# Reading a minibinder interface on very short patch repair endonuclease

The target, bacterial very short patch repair endonuclease: MDRLTPEERSELMSKIRSKDTKPELIVRKHLHALGFRYRLHPKKLPGHPDICLPKYNTVVFVHGCFWHRHEGCKIATTPKSNVEFWETKFRRNVERDLRVREQLEQLGWRVLVVWECELKTRLPSLPDEIRDSS

The starting minibinder, 63 residues long: QPGLADITEEMFMEMMRLYMKRSGNGEESAAQFMRLMLNFFGDDDEEAEENMLEMMLEFLRNQ

Folding the sequences together gives this model.
Amino acid sequence: MDRLTPEERSELMSKIRSKDTKPELIVRKHLHALGFRYRLHPKKLPGHPDICLPKYNTVVFVHGCFWHRHEGCKIATTPKSNVEFWETKFRRNVERDLRVREQLEQLGWRVLVVWECELKTRLPSLPDEIRDSS
Amino acid sequence: QPGLADITEEMFMEMMRLYMKRSGNGEESAAQFMRLMLNFFGDDDEEAEENMLEMMLEFLRNQ
């Protein structure tokens, strides 16, 4: 039997699903401190962007490099066991990321991606990128 | 297609150890890993999600 009741398991699962990642929190706090108004996890947008800035027609994804396969990144290693399983899933998810970007762009959104490994270098320029609609 | 239900306990524990080696030990890191796994697979498979939660809880008990 479970060490948790069904209610306790449901509550724990709800907390896990709602958890923001540390890179997402850093980006969000940075933009908030600079006075940006944004929406989190907007309904009905493809890919459920981490941050939505309607004033600038811009969405921001904050990507973990391992999970989203940042090219040339030391963090984006491949597990050494069950390689075929992981490579197949990684490939499918990269294809989904590309499709989501296309869908968002067709809807009129500009898509910005912030990689976890480039967080420190990207944060200073991100506000100006958002403000520059060209 | 590879899905959440295809994750064995061995696969889960290996990935959890790798994640926590970089991210730190403890309940917070384990919860972050589980959230990332759920998002990565994106399945609506309640049974698979419950099985993964039990694997996470077992990992934490054996720390």
């Amino acid at each position: 039997m479970d060490r948790l009741t069904p209610e306790e398991r449901s509550e724990l699962m709800s907390k896990i699903r709602s958890k923001d990642t540390k890179p997402e929190l850093i980006v969000r706090k940075h933009l908030h401190a600079l006075g940006f108004r944004y929406r989190l996890h907007p309904k009905k947008l493809p890919g459920h962007p981490d941050i939505c800035l309607p004033k600038y027609n811009t969405v921001v994804f904050v990507h973990g490099c391992f999970w989203h396969r940042h090219e040339g990144c030391k963090i984006a290693t491949t597990p050494k066991s069950n390689v075929e399983f992981w490579e197949t899933k990684f490939r499918r998810n990269v294809e989904r990321d590309l499709r989501v970007r296309e869908q968002l762009e067709q809807l009129g959104w500009r898509v910005l991606v912030v990689w976890e490994c480039e967080l420190k270098t990207r944060l200073p320029s991100l506000p100006d990128e958002i403000r520059d609609s060209s | 297609q590879p899905g959440l239900a295809d994750i064995t306990e061995e696969m889960f524990m290996e990935m959890m150890r790798l994640y926590m080696k970089r991210s730190g030990n403890g309940e917070e890191s384990a919860a972050q890993f589980m959230r990332l796994m759920l998002n990565f697979f994106g399945d609506d498979d309640e049974e698979a999600e419950e099985n993964m939660l039990e694997m996470m809880l077992e990992f934490l008990r054996n720390q």

The target site includes an aromatic patch (F66, W67, F85, W86, F90) and a helix whose nonpolar L12, M13 and I16 lie near the charged R9, R17 and K19. The binder's opening loop and helix 1 face the aromatic patch, helix 3 faces the target helix, and helix 2 spans both.

The structures and the effects on binding are all computational predictions, and none has been measured experimentally. Each variant is built on and compared with the baseline, the best design so far.

## 1. What do M11->D, L38->A and E49->L do together?

Result: The modelled interaction gets weaker.

In the baseline, binder M11 in helix 1 rests against target N82, F85 and W86. Binder L38 grazes the target helix, and binder E49 forms a salt bridge with target R17. The variant cannot be placed reliably, but putting a charge beside aromatic rings and removing a salt bridge are both plausible costs.

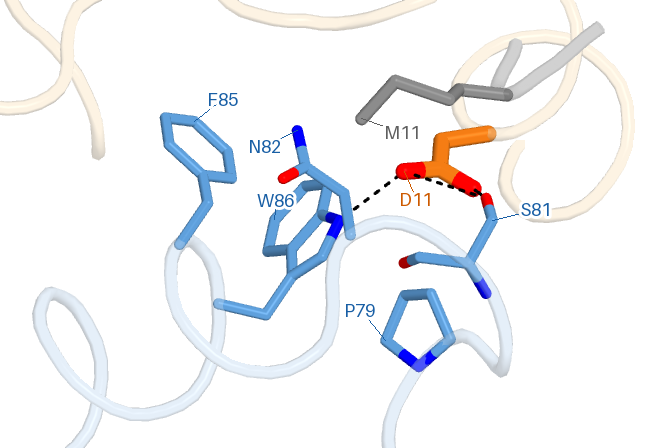
M11->D near target N82, F85 and W86, with the old side chain gray, the new one orange and target residues blue. In every panel, a dashed line is a polar contact in that particular model; the discussion ignores those that don't recur across predictions.

## 2. How do E14->K, M34->L and R61->I fare?

Result: Predicted affinity decreases.

Each binder helix takes a mutation. E14 originally hydrogen-bonds to target S81, M34 lies against target M13 and I16, and R61 sits near the like-charged target R3. Any relief from that repulsion appears to be outweighed, though the new pose is uncertain and no single mutation can be blamed.

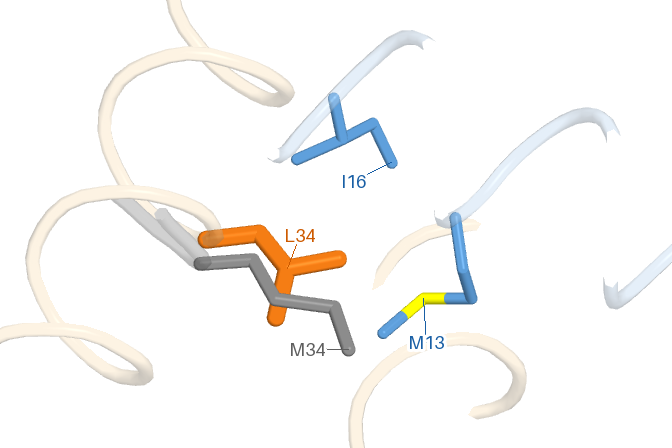
M34->L beside target M13 and I16.

## 3. What does reversing a charge with E28->R do?

Result: This variant is expected to be a weaker binder.

Binder E28 in helix 2 pairs with target K19, whereas arginine finds no lasting partner. Binder M15 and M56 gain contacts with target W67 and L12, respectively, but these apparently do not repay the lost salt bridge.

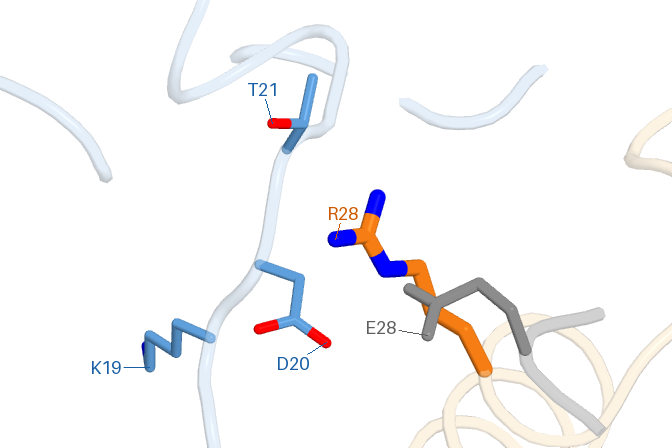
E28->R near target K19, D20 and T21.

## 4. What happens with Q32->H?

Result: The modelled interface deteriorates.

Binder Q32 in helix 2 touches target K19 and hydrogen-bonds to the backbone of target D20. Histidine is also polar, but its rigid ring may fit this loop less easily. There is no dependable pose to check that against.

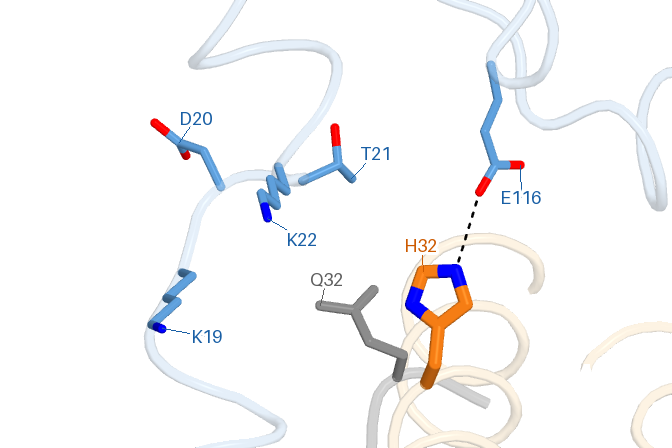
Q32->H beside target K19, D20 and T21.

## 5. How does a larger ring, F33->W, affect the complex?

Result: The mutation is predicted to destabilize the complex.

Binder F33 in helix 2 meets target W67. Tryptophan keeps the aromatic character, so its size or shape may be the difficulty, although the variant's placement is unresolved.

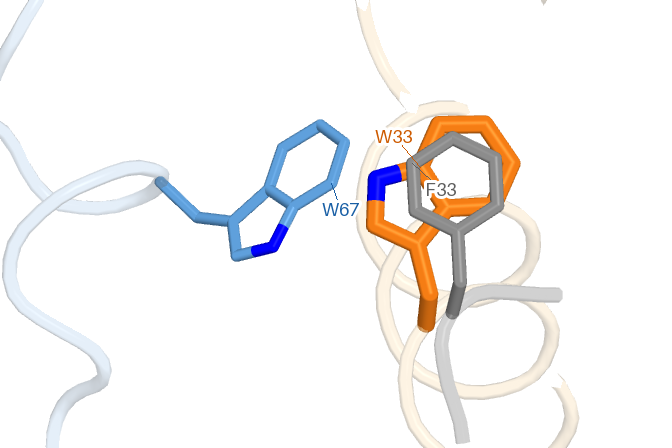
F33->W next to target W67.

## 6. What comes of combining Q32->L, F33->L and F41->Y?

Result: Predicted affinity decreases sharply.

All three lie in binder helix 2. Leucine cannot reproduce Q32's hydrogen bond to target D20 or F33's aromatic contact with target W67. Tyrosine adds a hydroxyl where binder F41 nestles against target F85, W86 and K89. Any of these could contribute, and no reliable pose emerges.

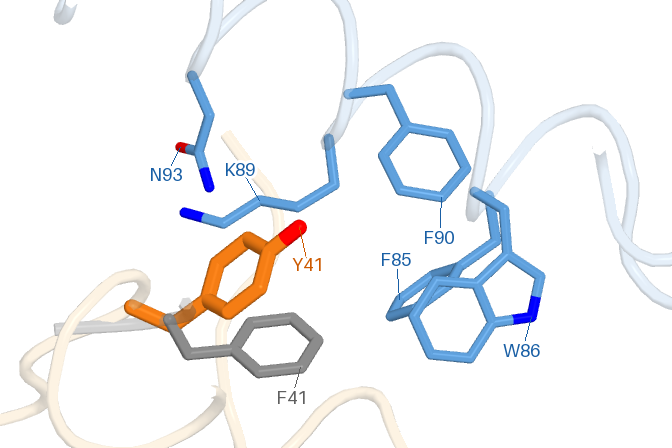
F41->Y laid onto the baseline pose, near target F85, W86 and K89.

## 7. What does trimming one carbon with I7->V do?

Result: The modelled interaction gets stronger, and this variant becomes the baseline.

In the binder's opening loop, I7 touches target F85 and W86, while valine reaches only F85. Elsewhere, binder M15 gains target W67 and binder M37 loses target W86. The smaller side chain may let its neighbors settle differently, but the contacts do not clearly explain the gain.

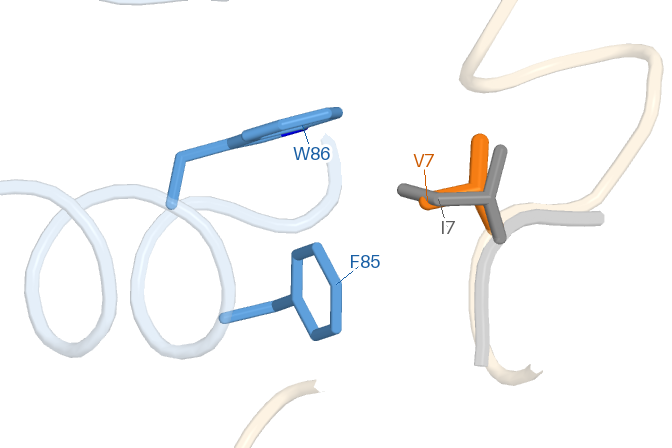
I7->V beside target F85 and W86.

## 8. What is the effect of L18->V, L38->S and R61->I?

Result: The variant is expected to be a much weaker binder.

Binder L18 in helix 1 leans on target P79, L38 skims the target helix, and R61 has no steady partner in this baseline. Shortening both leucines could cost packing at the interface or within the binder. Without a trustworthy pose, the cause stays open.

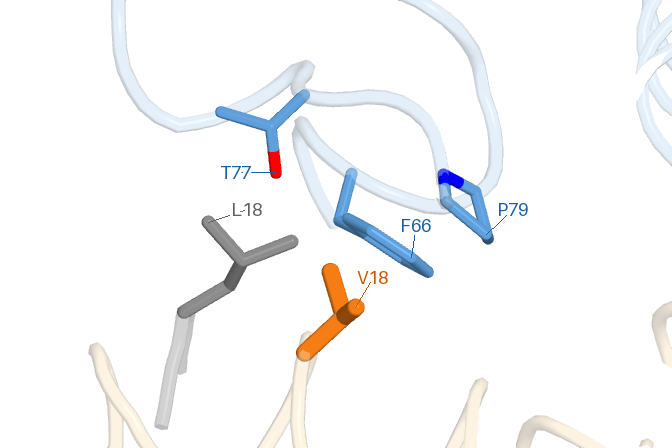
L18->V near target F66, T77 and P79.

## 9. How does the opening loop respond to D6->L?

Result: The modelled interaction gets weaker.

Leucine touches target F85, as aspartate does. However, binder Q1, L36 and E50 lose their respective contacts with target R92, T21 and R9, the last a salt bridge. The extra bulk may disturb how the binder sits.

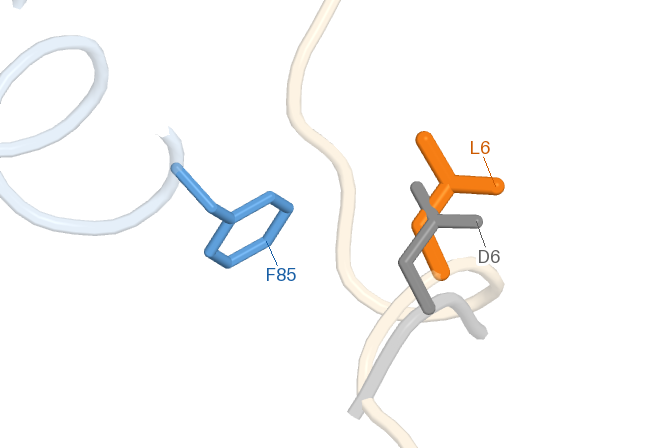
D6->L beside target F85.

## 10. What do G3->S, Q32->S and N39->D change?

Result: Predicted affinity increases, and all three mutations join the baseline.

Binder position 3 only brushes target F85, before and after. In binder helix 2, S32 gives up the hydrogen bond to target D20 and touches K19 lightly. Binder N39 scarcely reaches target R96, whereas D39 hydrogen-bonds to it through its own backbone. A negative charge near arginine may help, but none of the three mutations is tested alone.

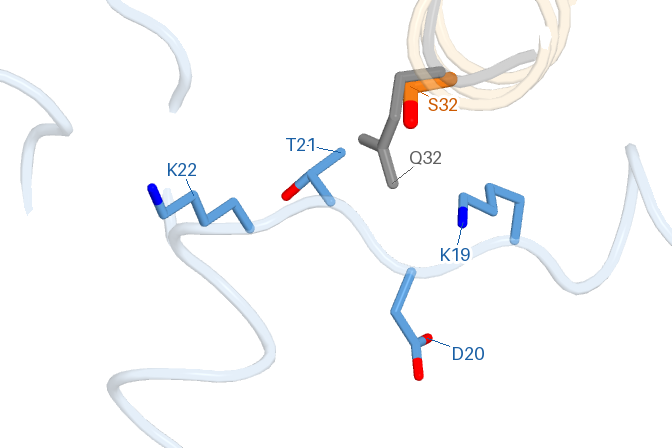
Q32->S near target K19, D20 and T21.

## 11. What does adding a hydroxyl with F40->Y do?

Result: The modelled interface deteriorates severely.

Binder F40 in helix 2 sits among target W67, W86, K89, F90 and N93, with its backbone hydrogen-bonded to K89 and N93. The variant has no convincing pose, but this largely aromatic pocket may lack room or a partner for the hydroxyl.

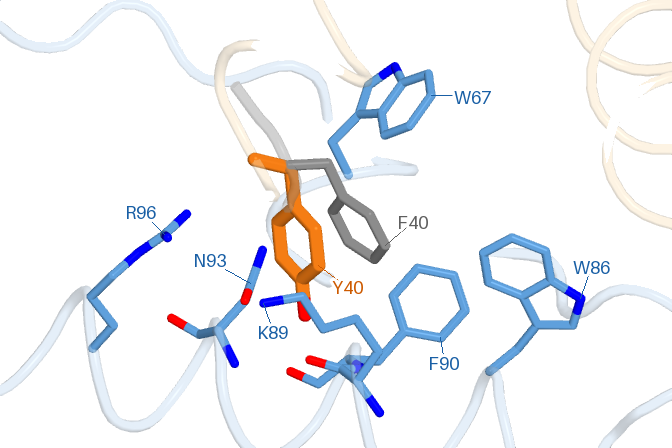
F40->Y laid onto the baseline pose, among target W67, W86, F90 and N93.

## 12. How does F40->L compare?

Result: Leucine is predicted to destabilize the complex substantially.

It retains contact with target W67, K89, F90 and N93, but loses W86 and the backbone hydrogen bonds. Binder M37 picks up target W86, apparently without compensating. Being hydrophobic seems insufficient for this pocket.

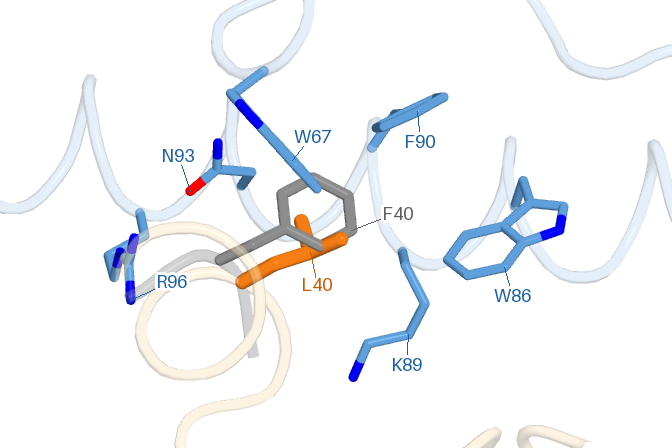
F40->L among target W67, W86, F90 and N93.

## 13. What follows from F41->E?

Result: The modelled interaction gets far weaker.

Binder F41 lies against target F85, W86 and K89. Glutamate could in principle pair with the lysine, but it removes a ring and brings charge to a nonpolar surface. That is the likely cost, though the new contacts are uncertain.

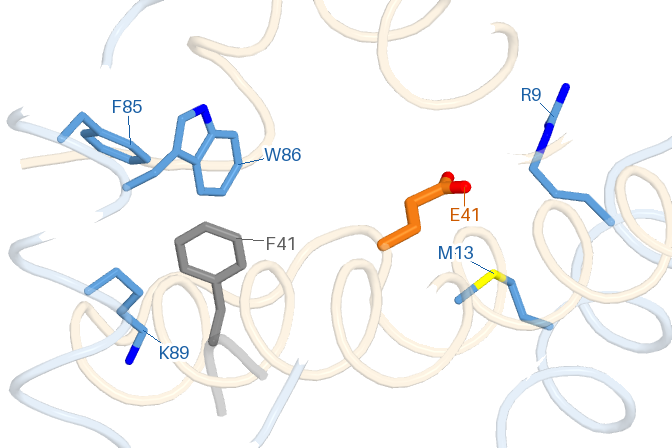
F41->E laid onto the baseline pose, near target F85, W86 and K89.

## 14. What does Y19->H do in helix 1?

Result: The modelled interface improves, so the baseline now carries H19.

Binder Y19 touches target W67, while histidine makes no consistent target contact. Binder R22 also moves from target I75 to F66. A smaller ring might ease crowding around W67, but the contacts alone leave the gain unexplained.

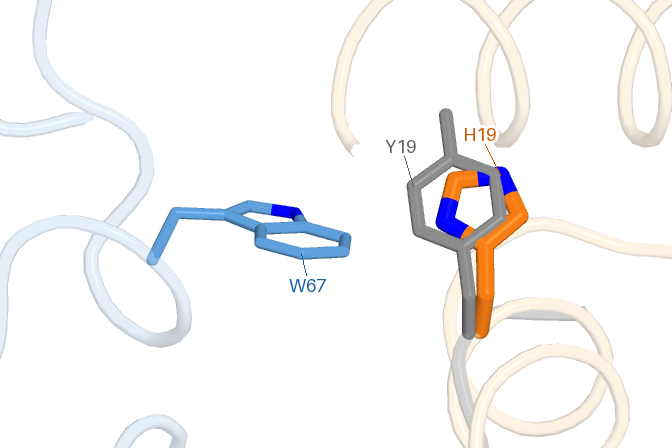
Y19->H near target W67.

## 15. How does the flexible side chain of F40->M fare?

Result: Predicted affinity decreases steeply.

Methionine reaches target W67, W86, K89 and F90, but loses N93 and the backbone hydrogen bonds. Binder M34 also loses target M13. Together with the tyrosine and leucine variants, this suggests that the pocket favors phenylalanine's flat, wholly nonpolar ring.

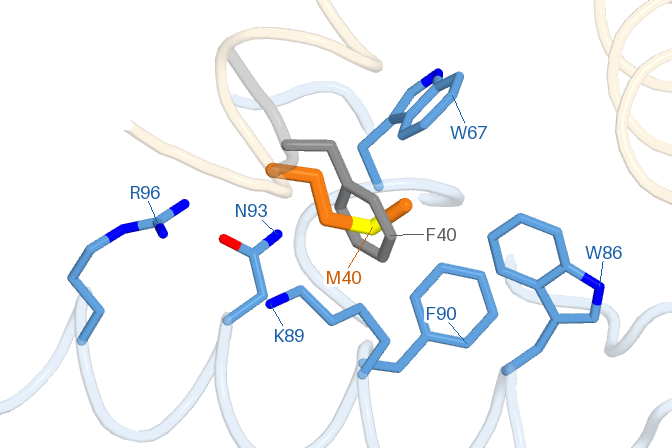
F40->M among target W67, W86, F90 and N93.

## 16. What happens with D6->V, F33->T and L36->W?

Result: This combination is expected to be a far weaker binder.

In helix 2, binder W36 keeps leucine's contact with target W67 and adds T21, P23 and G64. But binder V6 and T33 disengage from target F85 and W67, and the pose shifts. Binder P2 loses target K89, and binder E14 loses its hydrogen bonds to the target backbone at K80 and S81. Extra contacts at one position can accompany a poorer overall fit.

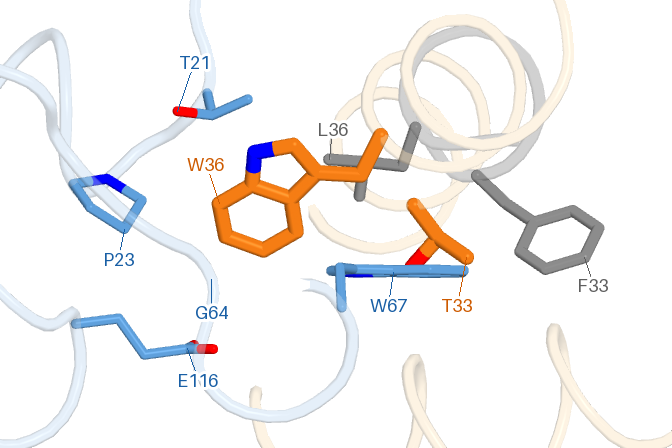
L36->W and F33->T near target T21, P23, G64 and W67.

## 17. What does F33->S do on its own?

Result: The modelled interface deteriorates markedly.

Serine hardly reaches target W67. Binder L18 and H19 gain contact with target F66, and H19 hydrogen-bonds to W67, but binder R22 loses F66 and binder E28 loses its salt bridge to target K19. Since tryptophan also fares worse here, phenylalanine's particular size and shape probably matter.

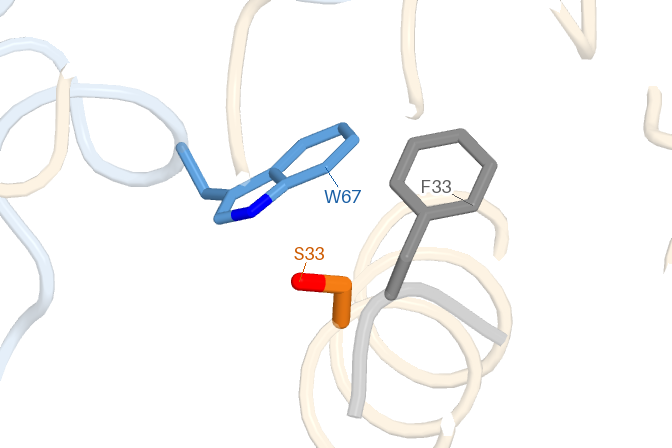
F33->S next to target W67.

## 18. What is the effect of D6->A?

Result: Predicted affinity is essentially unchanged, and the baseline keeps D6.

Alanine preserves the loop's contact with target F85. The charge at binder position 6 therefore seems dispensable, while the leucine variant suggests that added bulk is less welcome.

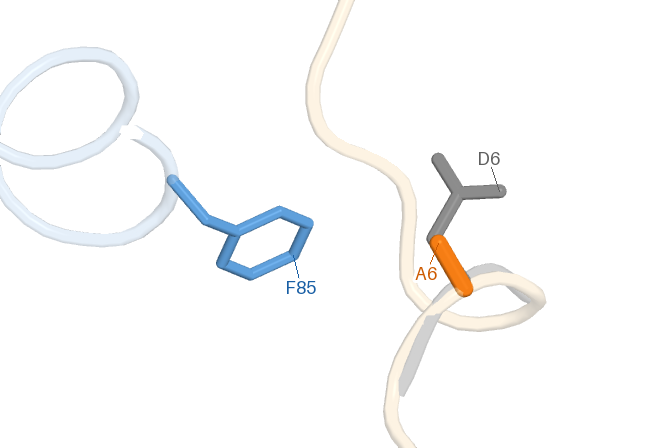
D6->A beside target F85.

## The best design and what this target wants

The best design overall: QPSLADVTEEMFMEMMRLHMKRSGNGEESAASFMRLMLDFFGDDDEEAEENMLEMMLEFLRNQ

It carries G3->S, I7->V, Y19->H, Q32->S and N39->D. Its interface is modelled with confidence, and it is expected to be a much stronger binder than the starting design.

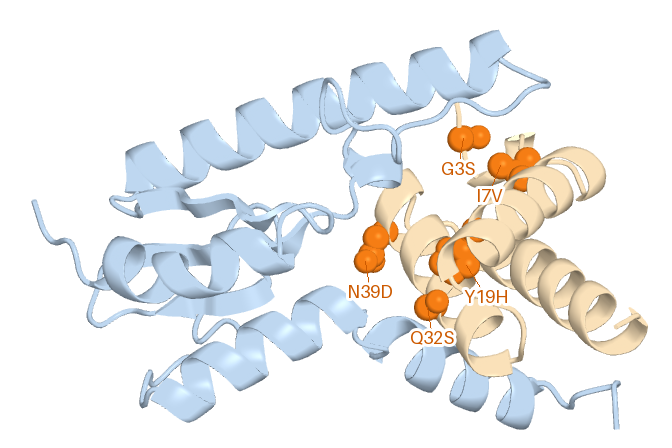
The final complex, with the target pale blue, the binder pale orange and side chains that differ from the start as orange spheres.

Above all, the predictions favor phenylalanines on binder helix 2: F40 in the aromatic pocket, F33 against target W67, and F41 against target F85 and W86. Binder M11 and M15 add nonpolar cover to this patch, while M34, L53 and M56 cover the target helix around M13 and I16. Acidic binder residues E28, E49 and E54 pair with target K19, R17 and R9, though only E28 is tested alone.

Around this core, the predictions favor somewhat smaller side chains, with valine at binder position 7 and histidine at 19. They support S3, S32 and D39 as a set, and accept aspartate or alanine at 6. They argue against replacing F40, resizing F33, making position 41 acidic, reversing the charge at 28, or placing histidine at 32 or leucine at 6.